User: The target is a DUF4402 domain-containing protein from an Alphaproteobacteria bacterium: MKFTSMKALAFAGALTIGLAMSGTAQAQTENVTATLITSSAITSALVTDMDFGEFLIQHGTDTPTLTLSNDGSIAVTSGGVVDSQVVEITPTISEGGVTVQIPAPGSLDMTSSNLIDFASASLALDIVTYRTASENGQVITTGGVTGVAVPVTVLAGATDEAIAFGGTIDISGTPLDNTHTATFDVTFTYP
The starting design is a 63-residue minibinder: GFEFKHTFRQRYLPATIEEVEEQARIFSEDFPDILLVPREFVVDPDTGDVDVVNAVYRRNPNQ

In silico complex, binder last:
């Protein structure tokens, strides 16, 4: 229960009375305040979206995958048939990045949600990986599965943690020429 | 002529080197301003999986 209109002055604890014919007895009453400030705020910022770059796709019957590692490299993996090609034509790529900050070093959970996949039926976001100084794992797991909490450690001596993202796109056709995007959210909580 | 632009990695599960080279030729025939050259082959003897570094060249714009 919280007192929102407390009259603290009236209860200072000193009884002032008066009066006696005795010698001097003197009391000094001091009101001392103890103040405690607590903080548990989590703040975060988007630094960079994932950018897989620009590709030419010659699709046959294979289901290749395109992987952006969370250290910023790109790779193509065949689905087991050698009849399709996914060719990087612009070499500028970027892993994704966010930062998270807490008042003191500790552990957080990071949970993905709200995946909006590519509009093209030829493309699907399959996996999103993450990397910190301490962790490397999947924040979105095979099949675009969100909602699993993964650990993020903010190390001693720092109150800020950088998190890099990579991902895997499944390619099941030749998409129309366009800029293709998928989006998801990440949320940080104390465990 | 063609100017070297960059490389990217590719893994085939499984494949032969000949299949990989033929698919690269087919790609370059369909996209004649791009020359795709697979190289640096590493074959896993247990699985037949093939790792490749693809070199990408583009036709010079003044041709």
């Amino acid at each position: 229960m919280k007192f929102t209109s407390m009259k603290a002055l009236a209860f200072a604890g000193a009884l002032t009375i008066g009066l006696a014919m005795s010698g001097t007895a003197q009391a000094q009453t001091e009101n001392v305040t103890a103040t405690l400030i607590t903080s548990s705020a989590i703040t975060s910022a988007l630094v960079t979206d994932m950018d897989f770059g620009e590709f030419l796709i010659q699709h046959g019957t294979d289901t290749p995958t395109l992987t952006l590692s969370n250290d910023g490299s790109i790779a193509v993996t065949s689905g087991g048939v050698v009849d399709s090609q996914v060719v990087e034509i612009t070499p500028t790529i970027s892993e994704g990045g966010v930062t998270v900050q807490i008042p003191a070093p500790g552990s957080l959970d990071m949970t993905s949600s709200n995946l909006i996949d590519f509009a093209s039926a030829s493309l699907a976001l399959d996996i999103v990986t993450y990397r910190t100084a301490s962790e490397n794992g999947q924040v979105i797991t095979t099949g675009g599965v969100t909602g699993v909490a993964v650990p993020v450690t903010v190390l001693a001596g720092a109150t800020d943690e950088a998190i890099a993202f990579g991902g895997t796109i499944d390619i099941s056709g030749t998409p129309l020429d366009n800029t293709h995007t998928a989006t998801f959210d990440v949320t940080f909580t104390y465990p | 002529g063609f100017e070297f632009k960059h490389t990217f990695r590719q893994r085939y599960l499984p494949a032969t080197i000949e299949e990989v080279e033929e698919q690269a030729r087919i790609f370059s025939e369909d996209f004649p301003d791009i020359l795709l050259v697979p190289r640096e082959f590493v074959v896993d003897p247990d699985t037949g999986d093939v790792d490749v570094v693809n070199a990408v060249y583009r036709r010079n714009p003044n041709q």
How does it sit?

Reply: The binder's first strand pairs with the target's backbone at Val76 and Ser78, while its first helix lies against target Leu56, Gln58 and the stretch from Val82 to Val87. All structures and effects here come from prediction rather than measurement, so real binding may differ.

User: Are H6N and L13E tolerated together without loss of affinity?

Reply: No, predicted affinity falls sharply, and no reliable pose emerges. Binder His6 normally touches target Glu88, Ile89 and Pro91, and binder Leu13 rests on target Thr77. Losing a ring or replacing a hydrophobic side chain with a charged one could each be responsible.

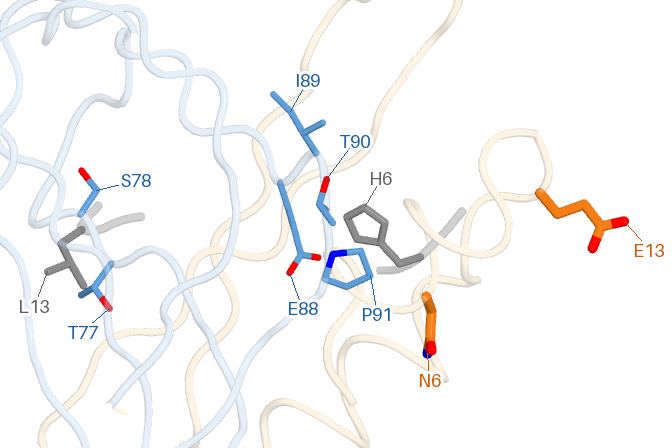
H6N and L13E near target Thr77, Glu88 and Pro91, with old side chains gray, new ones orange and target residues blue. These views use one predicted model apiece and draw its polar contacts as dashes; the description keeps to bonds found in a majority of the models.

User: What's the verdict on Y12W with L13E?

Reply: Unfavourable, with far weaker predicted binding and no trustworthy pose. Binder Tyr12 packs against target Ser78 and Val82 and hydrogen-bonds to Gln85, where tryptophan may fit poorly. L13E is also suspect, appearing in both candidates, but neither isolates it.

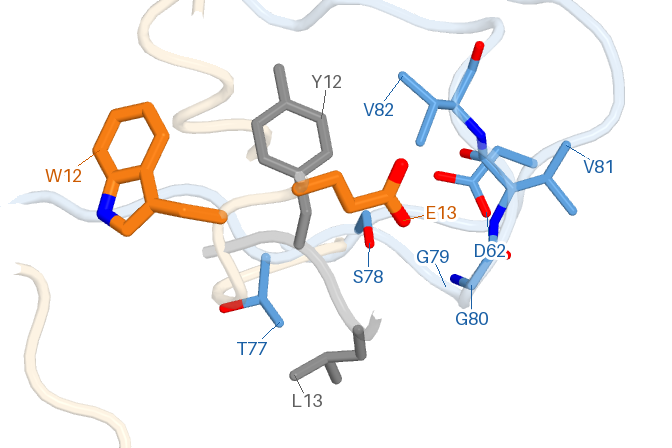
Y12W and L13E laid onto the earlier pose, near target Thr77, Ser78 and Val82.

User: What happens to binding if we go with V20I and Q23N?

Reply: It is predicted to improve, making this candidate the running best. Binder position 20 only grazes target Val82 either way. Binder Asn23 gives up glutamine's hydrogen bond to target Gln58 for one to the Ser84 backbone. The shorter amide may suit this loop, though the two substitutions share the credit.

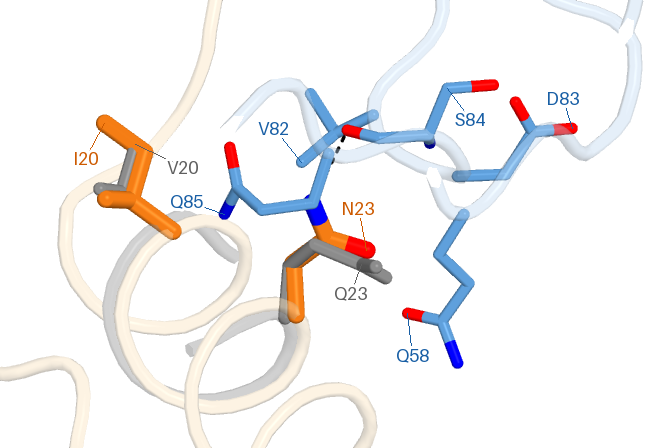
Q23N and V20I beside target Gln58, Val82 and Ser84.

User: Would Q10R likely compromise the binder's hold on the target?

Reply: Yes, the modelled hold weakens. Binder Arg10 keeps glutamine's contact with target Val76, adding a salt bridge to Asp62 and hydrogen bonds to Ser78 and Ser84. However, binder Tyr12 loses its bond to target Gln85. The contacts don't clearly explain the decline, though stripping water from a charge can be costly.

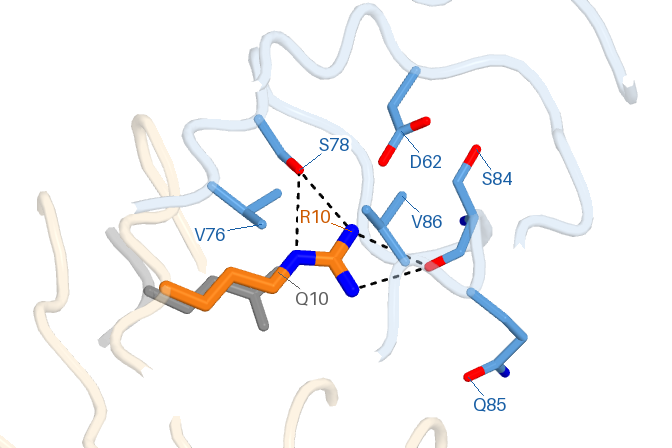
Q10R among target Asp62, Val76, Ser78 and Ser84.

User: Is affinity preserved with R11A and F27Y?

Reply: No, a large loss is predicted, with no dependable pose. Binder Arg11 bonds to target Val76 and Ser78 through its backbone, which alanine could also do, although it favors strands less. Binder Phe27 lies on target Leu56, Gln58, Gln85 and Val87, where an added hydroxyl might not fit. Either could be the cause.

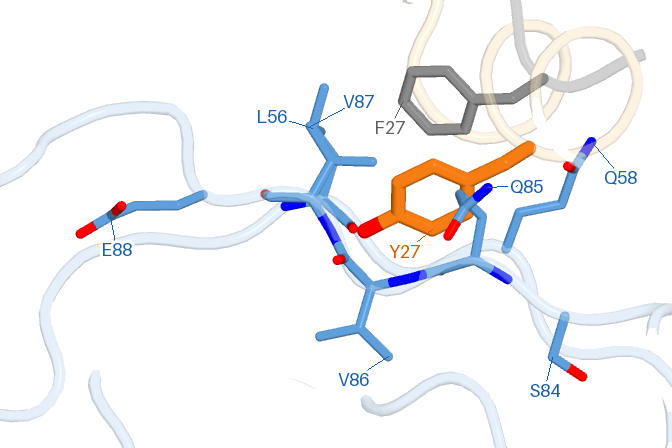
F27Y laid onto the earlier pose, near target Leu56, Gln58, Gln85 and Val87.

User: And the verdict on T7K with R11L?

Reply: Strongly unfavourable in the prediction, which finds no convincing pose. Binder Thr7 only brushes target Glu88, and Arg11 binds through its backbone, so the old contacts offer little explanation.

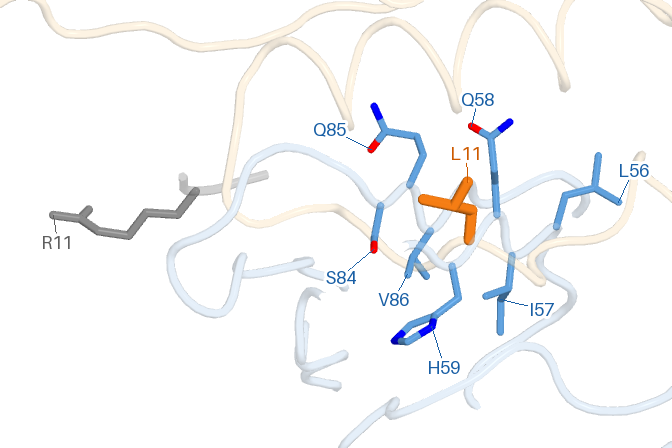
R11L laid onto the earlier pose, with target Leu56, Gln58 and Gln85.

User: What do R11Q and Y12F do to binding?

Reply: Very little is expected to change, so the running best stays. Binder Gln11 keeps the backbone pairing, and Phe12 still packs on target Ser78 and Val82, without the bond to Gln85. Neither the arginine's charge nor the tyrosine's hydroxyl appears essential.

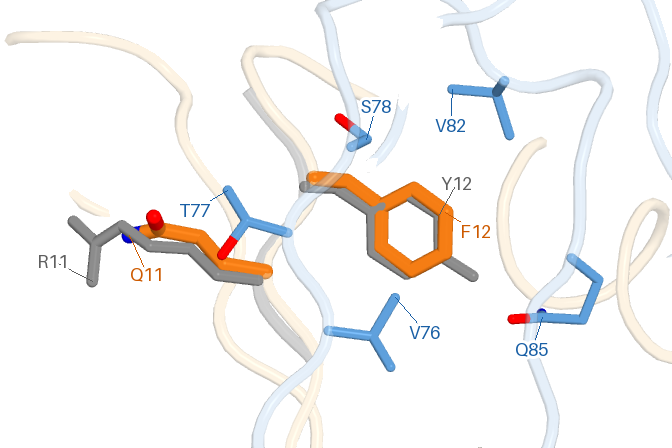
Y12F and R11Q beside target Val76, Ser78, Val82 and Gln85.

User: Would E19H with F27R loosen the hold?

Reply: Yes, severely, according to the prediction. Binder His19 touches target Val82 as glutamate does. Binder Arg27 hydrogen-bonds to target Gln85 but leaves Leu56 and Gln58, and binder Asn23 loses its bond to target Ser84. A charge on this partly hydrophobic patch is a plausible cause, though E19H may contribute.

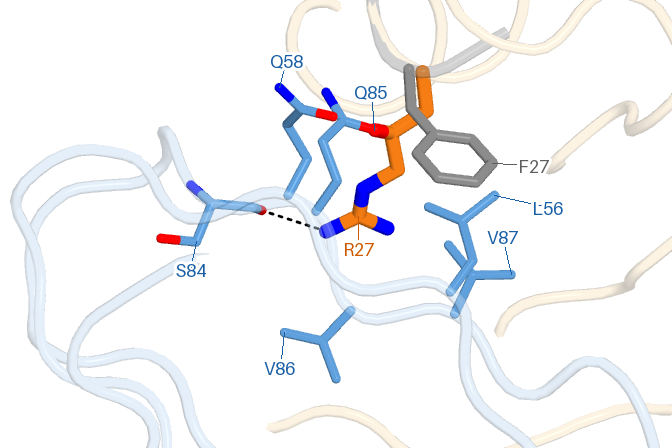
F27R near target Leu56, Gln58, Gln85 and Val87.

User: Are F8Y and R9E tolerated?

Reply: Yes, with predicted affinity about unchanged, so they aren't carried forward. Binder Tyr8 keeps the ring's packing on target Val76, Val87 and Glu88 and adds a hydrogen bond to the Val86 backbone. Binder Glu9 preserves the backbone pairing with target Val76, which may be why reversing the charge is accommodated.

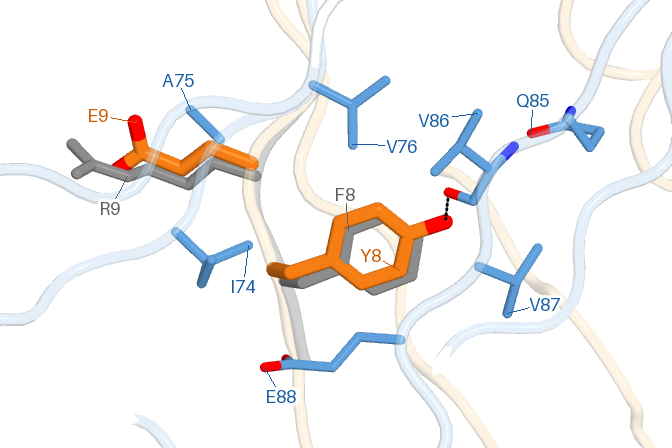
F8Y and R9E against target Val76, Val86, Val87 and Glu88.

User: What's the verdict on H6Y plus D30Y?

Reply: Unfavourable, with weaker binding expected. Binder Tyr6 gains a hydrogen bond to the target's Ile89 backbone but loses histidine's contact with Pro91. Binder Tyr30 merely packs on target Gln58, where aspartate makes a hydrogen bond. Either loss could matter.

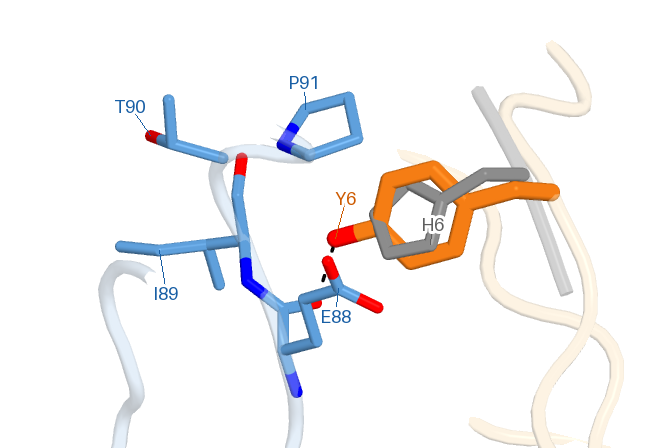
H6Y beside target Glu88, Ile89 and Pro91.

User: What happens if we go with F27L?

Reply: Predicted binding improves, and this becomes the running best. Binder Leu27 lets go of target Gln58 but still covers Leu56, Gln85 and Val87. Binder Asn23 gains a hydrogen bond to target Gln85 as Tyr12 loses its own, and binder Leu13 pairs with the target's Gly80 backbone. A smaller hydrophobic side chain may let its neighbours settle more snugly.

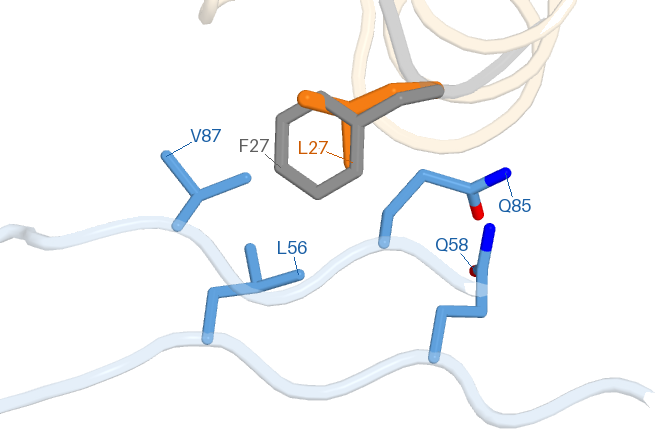
F27L against target Leu56, Gln58, Gln85 and Val87.

User: Would Q10Y with I26V compromise the hold?

Reply: Unlikely; the modelled hold tightens, giving a new running best. Binder Tyr10 extends the packing from target Val76 to Ser78, while binder position 26 only skims target Gln85 before and after. A broad, uncharged ring may suit this surface better than glutamine or arginine, but I26V could also help.

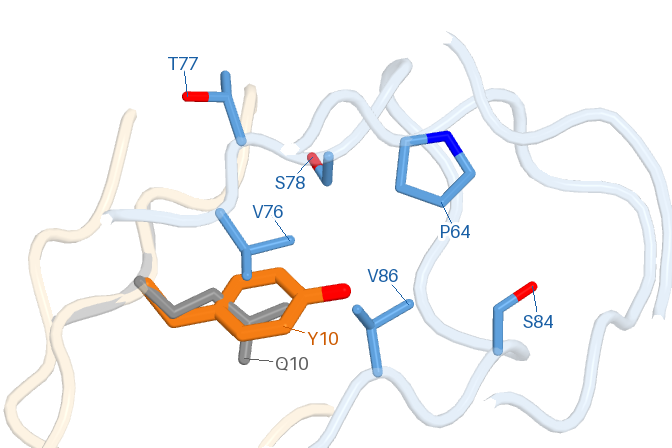
Q10Y near target Pro64, Val76 and Ser78.

User: Can Y10Q and Y12K be made without losing affinity?

Reply: No, the predicted loss is large. Binder Gln10 replaces ring packing on target Ser78 with a hydrogen bond. Binder Lys12 abandons tyrosine's contact with target Val82 and hardly reaches anything else, and binder Asn23 loses its bond to target Ser84. Removing both rings probably leaves this region poorly covered.

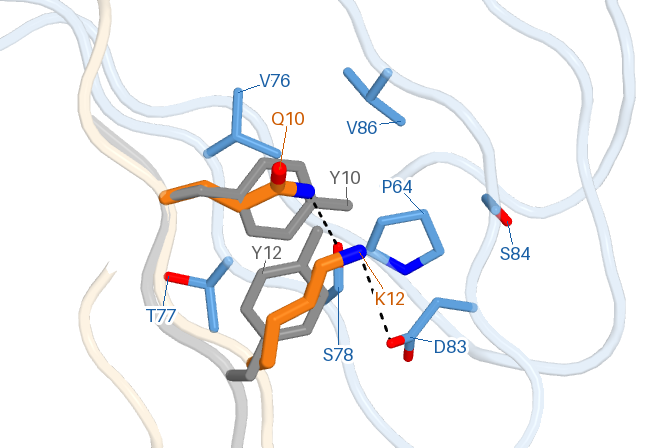
Y10Q and Y12K near target Val76, Ser78 and Ser84.

User: What's the verdict on F8L with R9E?

Reply: Unfavourable, with much weaker computed binding. Binder Leu8 keeps target Val76 and Val87 and reaches Phe55, but loses Val86 and Glu88. Binder Glu9 retains its backbone pairing and touches target Ala75. Since R9E is tolerated alongside F8Y in an earlier design, the missing ring is the likelier cause.

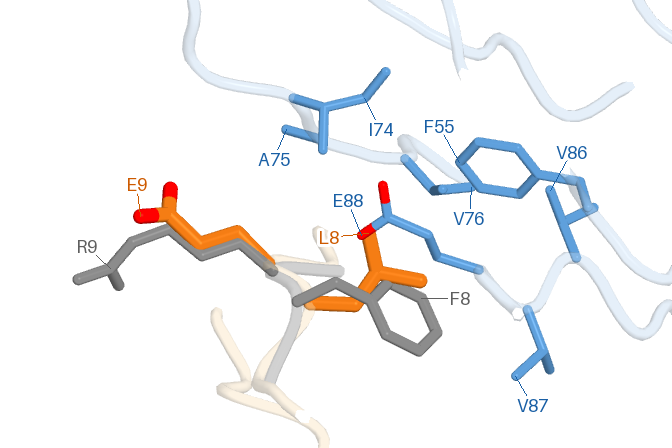
F8L and R9E among target Phe55, Ala75, Val76 and Val87.

User: What happens to binding with N23Y?

Reply: It is predicted to get far weaker. Binder Tyr23 packs on target Val82 and bonds to its backbone, but asparagine's hydrogen bonds to Ser84 and Gln85 vanish. Binder Leu13, Glu19 and Leu36 also lose contacts, suggesting that the ring is too bulky here.

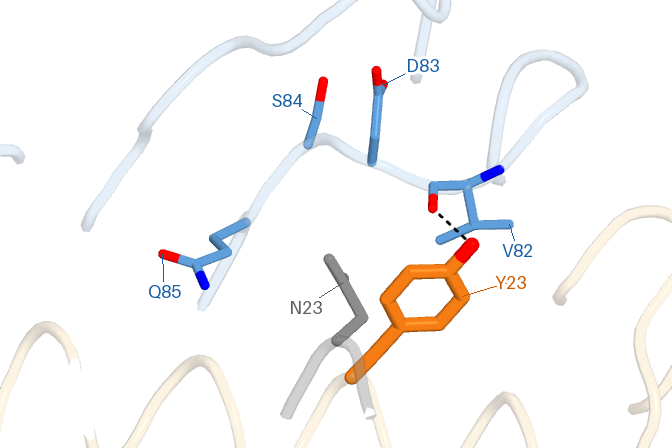
N23Y beside target Val82, Ser84 and Gln85.

User: Which design is best overall, and what does this target want?

Reply: The best carries Q10Y, V20I, Q23N, I26V and F27L, with a confidently modelled interface and far better predicted binding than the start.
Its sequence is: GFEFKHTFRYRYLPATIEEIEENARVLSEDFPDILLVPREFVVDPDTGDVDVVNAVYRRNPNQ

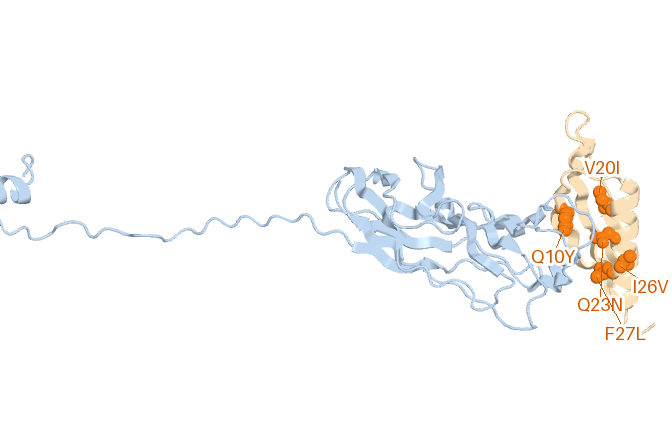
The final complex, with the target pale blue, the binder pale orange and side chains that differ from the start as orange spheres.

The predictions favor a binder strand whose backbone at positions 9 and 11 pairs with target Val76 and Ser78, with aromatic rings at 8, 10 and 12 covering target Val87, Val76 and Val82. On the binder's helix, they favor a compact amide at 23 for target Ser84 and Gln85, and leucine at 27 against target Gln85 and Val87. Binder His6, Leu13 and Asp30 seem worth keeping, though the evidence comes only from paired substitutions.

They disfavor arginine at binder position 10 and a bulky ring at 23. Less certainly, they argue against charges at 12, 13 or 27, leucine at 8, and alanine or leucine at 11. Added hydrogen bonds or salt bridges do not by themselves assure better predicted binding.